User: The target is ribonuclease P protein component 1 from Thermococcus sibiricus.

Target sequence: MWRNSQKWKNRASRRPQRKGEALIDKLWIFRGLDRGRMTKKTLLMHELIGLKVKVVKSSHPGLIGIEGYVIDETKNTLTILGTKVWAIPKIVAEFEFEVGDKKIRIKGEELVGRPEMRLKKR

Starting minibinder: SASRRRRIVRAFKNAFLFAKDNLGPRYSDEDARNVLRTFRRILHKNMSDEAAEEAVQIVKDFMDAELQ

Advisor: All structures and outcomes here are computed rather than measured, with each effect drawn from a comparison of predicted interfaces.

User: Is the S3A/V9I variant predicted to bind the target less well than the starting design?

Advisor: No, it is predicted to bind better. Neither position, both in binder helix 1, touches the target steadily before or after. The pose shifts, but the contacts don't explain the gain. This variant becomes the running best, on which the next step builds.

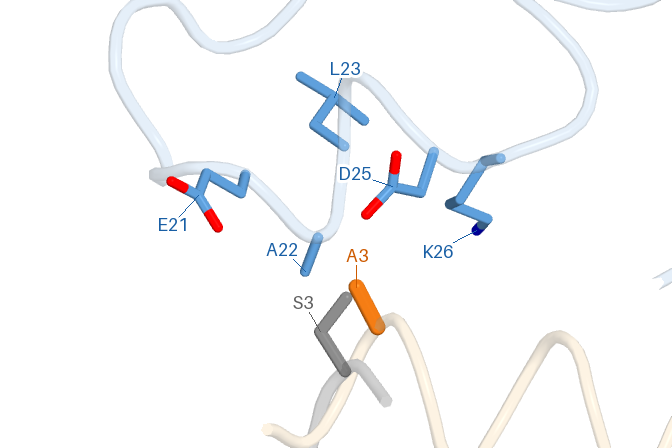
S3A near target E21, A22, L23, D25 and K26, with the old side chain gray, the new one orange and target residues blue. In every panel, a dashed line is a polar contact in that particular model; the text goes by what most predictions agree on, which may be fewer bonds.

User: Rate R7H/A11Y/A19Y as positive, negative or null for predicted affinity.

Advisor: Negative, most likely. In helix 1, H7 trades the arginine's salt bridge to target E47 for contacts with target A22 and L23. The tyrosines reach further than the alanines, Y11 to target I24, I49 and G50, and Y19 to target L81 and T83. The added packing may not repay the lost charge pair, and the mutations are dropped.

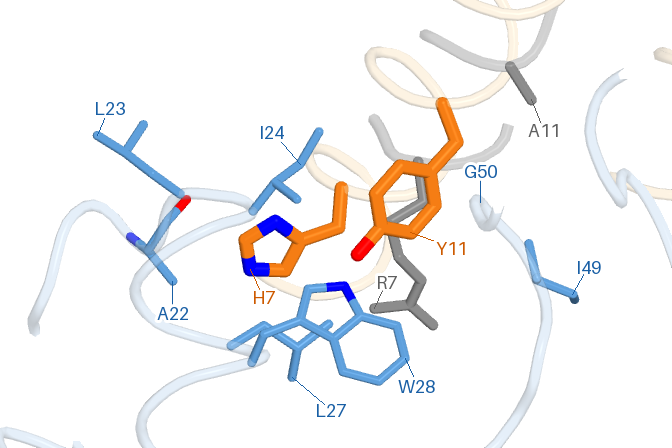
A11Y and R7H with target A22, L23, I24, I49 and G50.

User: Would you expect A3S/N14F/I42V to help this binder engage the target?

Advisor: No, it is expected to hinder engagement. Binder F14 keeps the asparagine's contact with target Y69 and adds D25, K26 and I29, while the shorter V42 in helix 2 still meets target D72. However, binder F12 leaves target L81, and binder T38 leaves target V85. That lost packing may be the cost, and the running best stays.

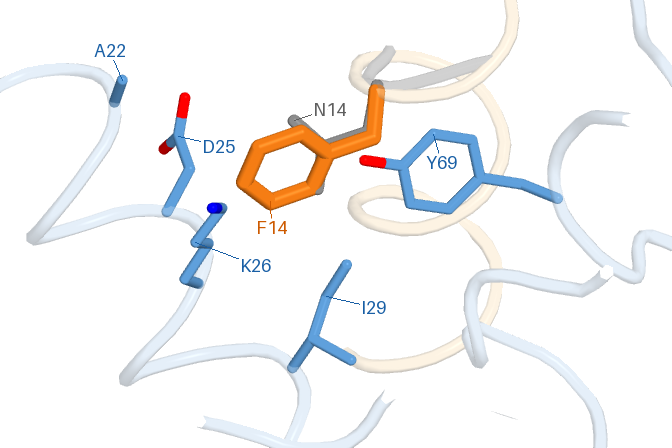
N14F with target D25, K26, I29 and Y69.

User: Does the modelled A11L/F18R variant bind less well than the running best?

Advisor: Yes, far less well in the prediction, which cannot place it reliably. In the running best, binder A11 just grazes target G50, Y69, V70 and I71, and binder F18 rests on target E67 and G82. Leucine may crowd the first site, or arginine may be a poor substitute for a flat ring at the second. Neither is kept.

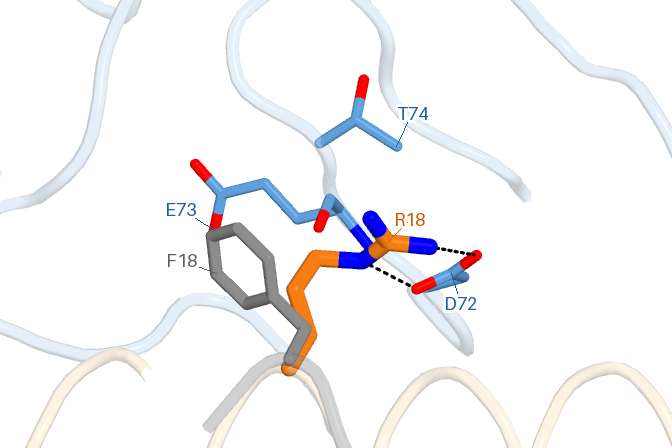
F18R with target D72, E73 and T74, the old binder overlaid on the new pose.

User: Is A11R/F18T/N46E positive, negative or null for computed affinity?

Advisor: Strongly negative, most likely, with no trustworthy pose. Binder position 11 again grows and position 18 loses its ring. In helix 2, N46 skims target D72, so a glutamate there could repel that acid. Any of these might contribute, and all are discarded.

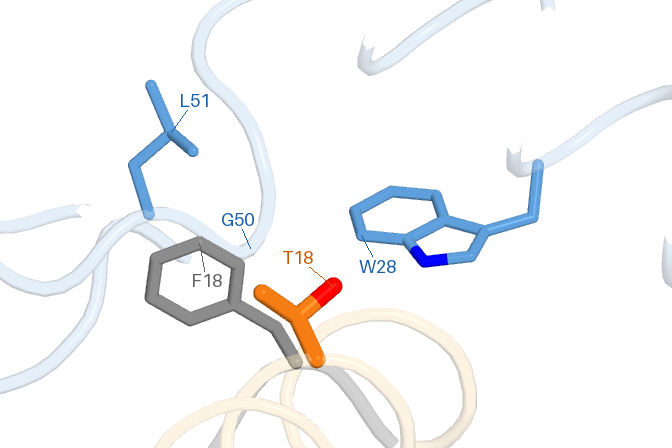
F18T with target W28, G50 and L51, the old binder overlaid on the new pose.

User: Should A15M/F18T/K45R help the binder engage?

Advisor: No, it is predicted to hinder engagement severely and is set aside. Binder A15 ordinarily sits against target Y69 and L81, where methionine may not fit. The F18 ring also goes, while K45R retains the charge that pairs with target D72. Without a dependable pose, the cause stays uncertain.

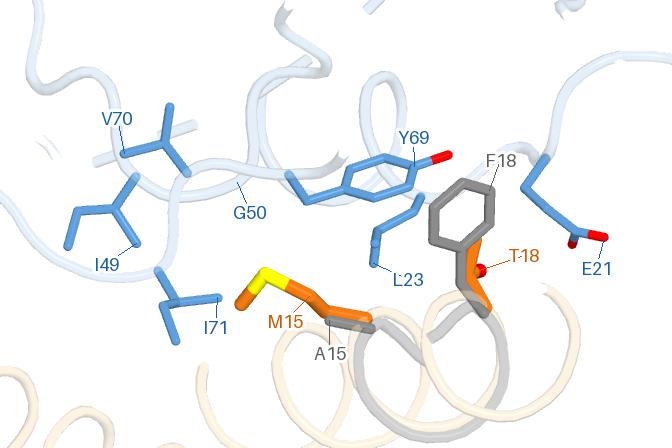
A15M and F18T with target I49, G50, Y69 and I71, the old binder overlaid on the new pose.

User: Is R6Q/R7H/A11H predicted to bind less well than the running best?

Advisor: Yes, less well, and in a different modelled pose. Binder position 6 remains without a steady partner. H7 gives up the bridge to target E47 and hydrogen-bonds to target M1, W2 and R3, while H11 lies against target I49 and G50. Losing R7 or enlarging A11 may again be responsible, so nothing carries forward.

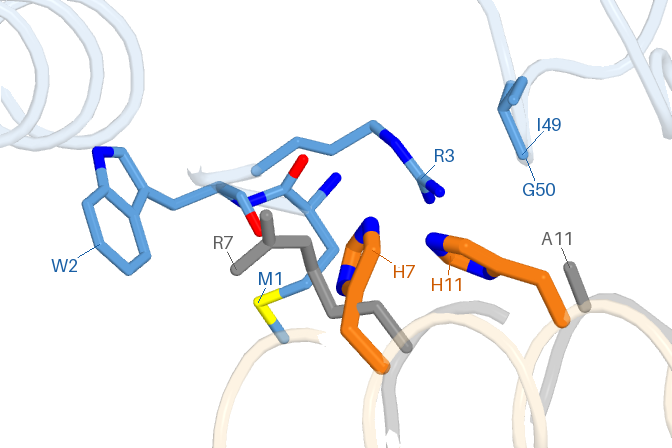
R7H and A11H with target M1, W2, R3, I49 and G50.

User: How does K45R alone rate for predicted affinity?

Advisor: Null, most likely. Arginine preserves the lysine's salt bridge from helix 2 to target D72, as suits another long, positive side chain. Binder R7 and R10 gain some packing as the pose shifts, and binder T38 loses its own. The running best keeps K45.

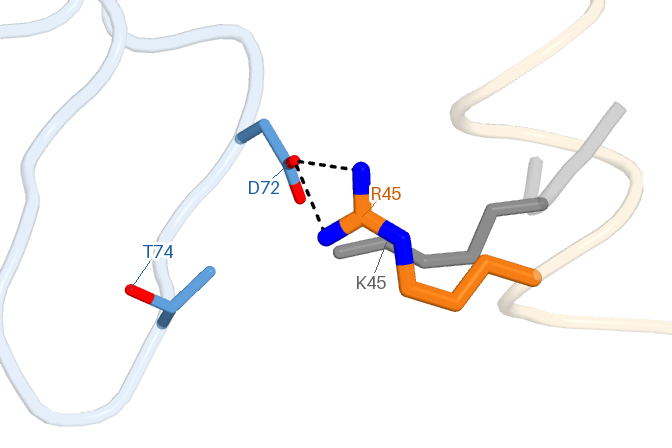
K45R with target D72 and T74.

User: Would you expect R6M/K45Y to aid engagement?

Advisor: No, I would expect it to hinder engagement. Binder M6 finds target L23 where arginine had no stable partner, but Y45 only brushes target D72, without a salt bridge. Binder F12 also leaves target I71, and binder L23 leaves target T83. A ring at position 45 may seat the binder poorly, though this step doesn't isolate it. Both mutations are dropped.

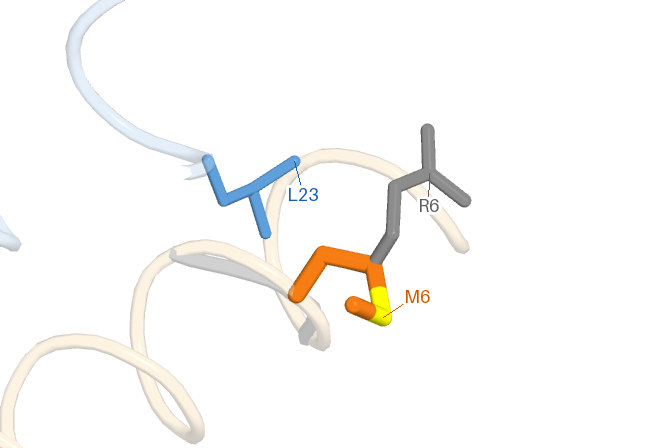
R6M with target L23.

User: Does N14K/K45H bind less well than the running best in the predictions?

Advisor: Yes, it is predicted to bind less well. Binder K14 lies on target Y69 as the asparagine does, while H45 loses the salt bridge and scarcely reaches target D72 and T74. Binder F12 again separates from target I71, which suggests that this hydrophobic contact matters. The running best stands.

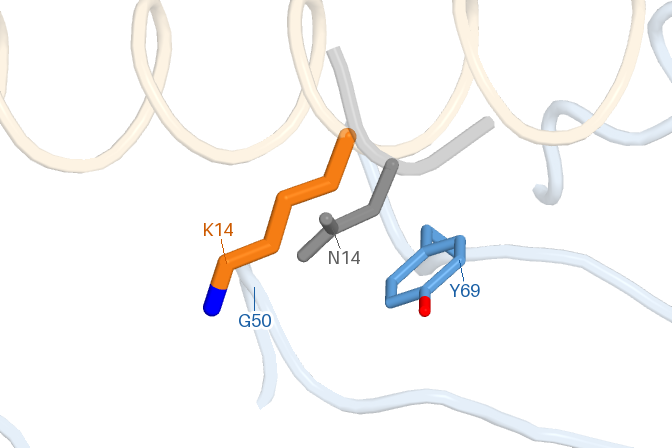
N14K with target G50 and Y69.

User: Rate E66Y for modelled affinity.

Advisor: Null, most likely. Neither glutamate nor tyrosine at this helix 3 position makes lasting contact with the target, which may be why the swap matters little. Binder R10 picks up target I24, and binder I42 slips off target D72. The mutation is not retained.

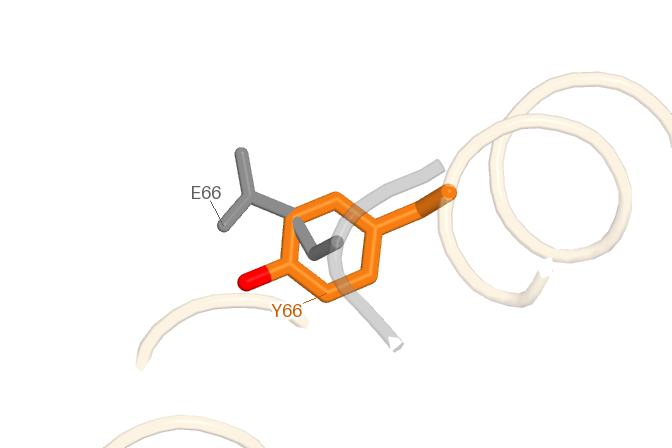
E66Y, with no target residue near enough to draw.

User: Is F18T/V35Y/T38I likely to help engagement?

Advisor: No, it is predicted to hinder it greatly, and no reliable complex emerges. Besides removing the binder's F18 ring, it enlarges two helix 2 residues: V35, at the edge of target L81, and T38, against target V85. Crowding is possible. Every variant lacking F18 fares very poorly, though always with other mutations, and this one is discarded too.

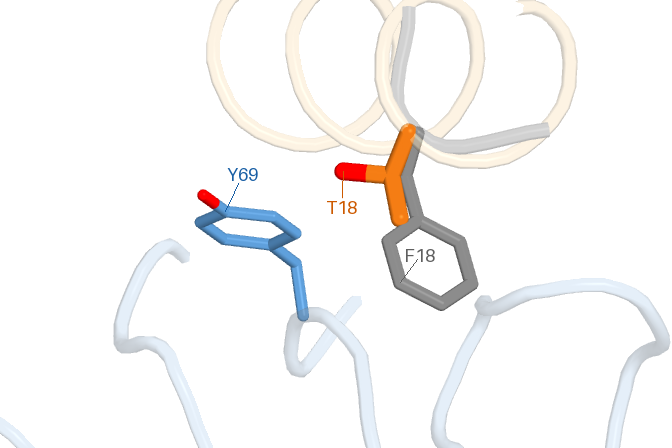
F18T with target Y69, the old binder overlaid on the new pose.

User: Is N14F/A32M/I42N computed to bind less well than the running best?

Advisor: Yes, far less well, and its computed placement is unreliable. In the running best, binder N14 meets target Y69, A32 has no steady partner, and I42 leans on target D72. A polar asparagine may fail to replace the isoleucine's packing, but the effects can't be separated. None is adopted.

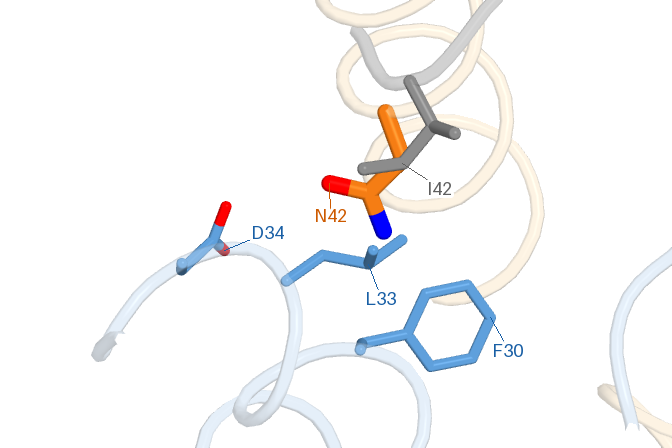
I42N with target F30, L33 and D34, the old binder overlaid on the new pose.

User: Is R10S positive, negative or null for predicted affinity?

Advisor: Positive, most likely. Neither residue at this helix 1 position holds a steady contact, so the contacts offer no explanation. The pose shifts, and shedding a long, positive side chain might suit a target rich in lysine and arginine. R10S joins S3A/V9I in the running best.

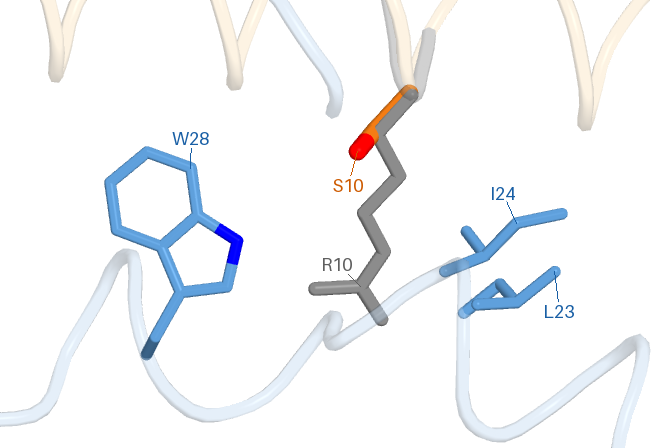
R10S near target L23, I24 and W28.

User: Would you expect A3Y/L23Q to help the binder engage?

Advisor: No, it is expected to hinder engagement. In helix 1, Y3 newly reaches target R31, and Q23 keeps the leucine's contact with target T83 using a more polar side chain. Binder R6 approaches the like-charged target R31, and binder I42 loses target D72. These changes may outweigh the new contacts, and the pair is left behind.

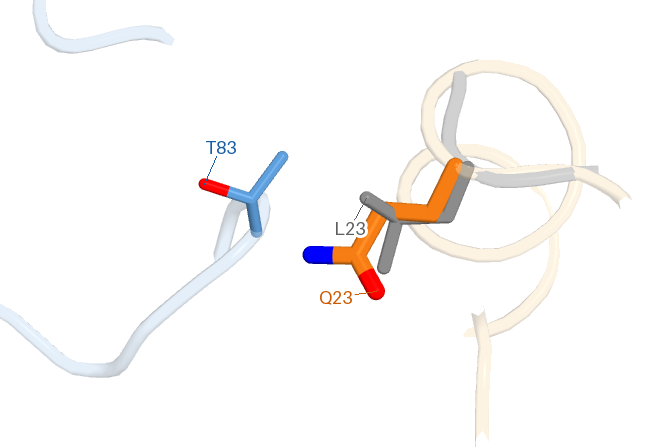
L23Q with target T83.

User: Is the N22K/F39A/N46Y variant predicted to bind less well than the running best?

Advisor: No, it is predicted to bind far better. Binder N22 only grazes target T83, whereas K22 lies against it and forms a salt bridge with target E67. In helix 2, where N46 now has no steady contact, Y46 packs against target I49 and D72 and hydrogen-bonds to D72. Binder position 39 has no lasting contact either way.

The new charge pair and a ring suited to both greasy and acidic neighbours plausibly explain the gain, though no mutation is tested alone. All three enter the running best.

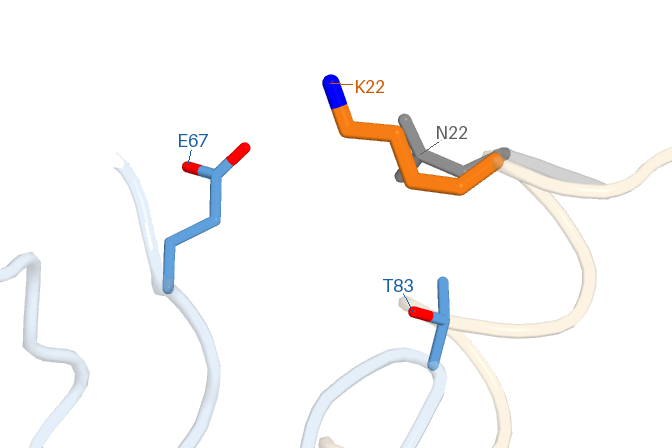
N22K with target E67 and T83.

User: Rate K45N for computed affinity.

Advisor: Null, most likely. The short, neutral asparagine loses both the packing and the salt bridge with target D72, while binder R7 and S10 gain contacts with target W28 and I24, respectively. The bridge appears dispensable here, perhaps because binder Y46 also holds that acid. K45 stays.

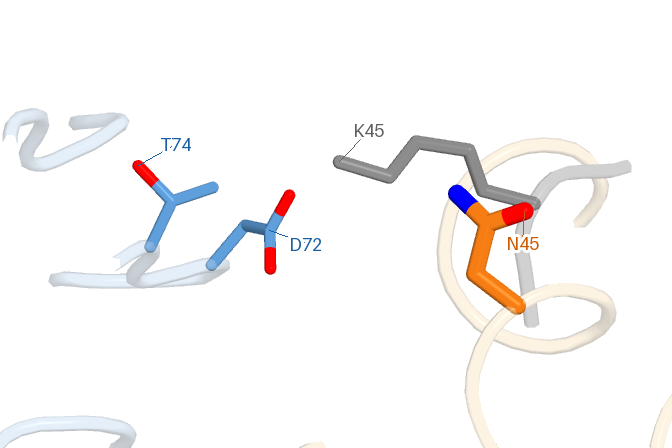
K45N near target D72 and T74.

User: Should R4P/A15L/K45H help engagement?

Advisor: No, it is predicted to hinder it badly, leaving no credible pose. The mutations remove the binder side chains that bridge to target E47 and D72. Proline may also disturb helix 1, and leucine may overfill the alanine's place against target Y69 and L81. The running best is unchanged.

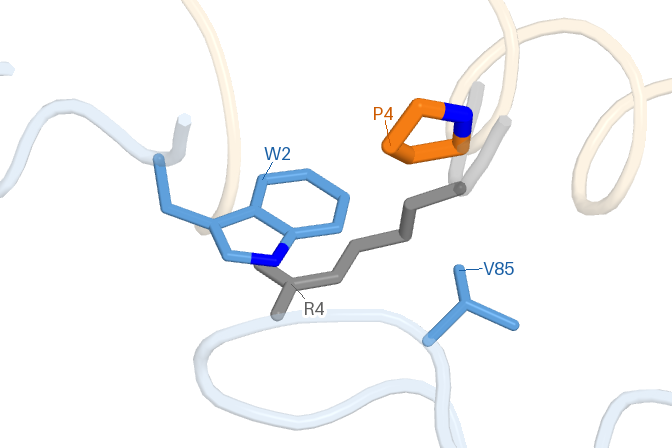
R4P with target W2 and V85, the old binder overlaid on the new pose.

User: Does the modelled V56L/A65E/E66Y variant bind less well than the running best?

Advisor: No, about as well in the prediction. These helix 3 positions start without steady contacts, and L56 gains none. Binder E65 and Y66 make backbone hydrogen bonds to target R11, and Y66 rests on target R11 and R14, but binder I8 loses target I49. The changes may cancel, and they are not kept.

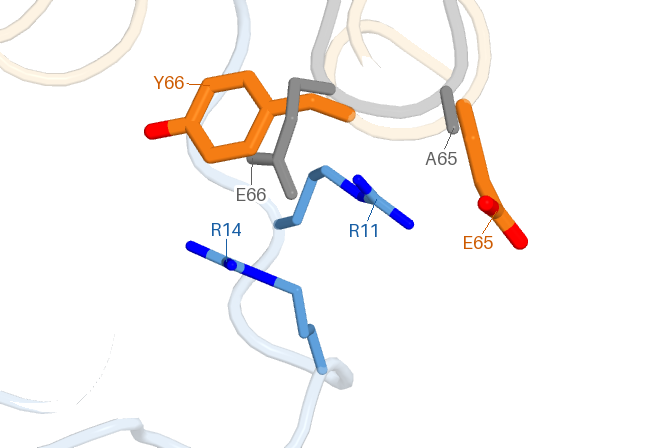
E66Y and A65E with target R11 and R14.

User: Which design is best overall?

Advisor: The S3A/V9I/R10S/N22K/F39A/N46Y variant, which has a confidently modelled interface and is predicted to bind far better than the start.

Its sequence: SAARRRRIISAFKNAFLFAKDKLGPRYSDEDARNVLRTARRILHKYMSDEAAEEAVQIVKDFMDAELQ

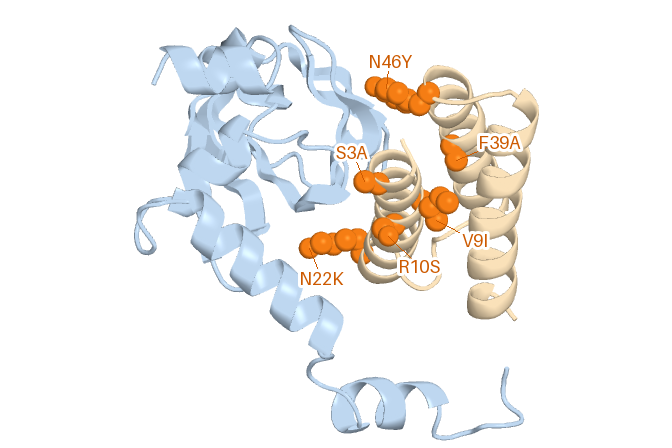
The whole final complex, with the target pale blue, the binder pale orange and side chains that differ from the start as orange spheres.

User: What does this target want from a binder?

Advisor: The predictions favor a hydrophobic centre flanked by positive charges that meet target acids. In the centre, binder I8 covers target I49, F12 covers target I71 and L81, and the F18 ring lies on target K52, E67, G68 and G82. Binder N14 and the small A15 meet target Y69, while the aliphatic L23 and I42 rest on target T83 and on target I71 and D72, respectively.

Around them, the favored design pairs binder R4 and R7 with target E47, pairs K22 with target E67, and spans target I49 and D72 with Y46. Binder K45 also bridges to target D72, but tolerates arginine or, with Y46 present, asparagine. Serine is favored over arginine at binder position 10, as is the A3/I9 pair over the original, despite having no steady contacts.

The predictions argue against enlarging binder A11 or A15, replacing R7, F18 or I42, or putting a ring at position 45, although each warning rests on combined mutations. Extra contacts toward the target's N-terminal region bring no predicted gain in these variants, so preserving the central packing and the charge pairs comes first.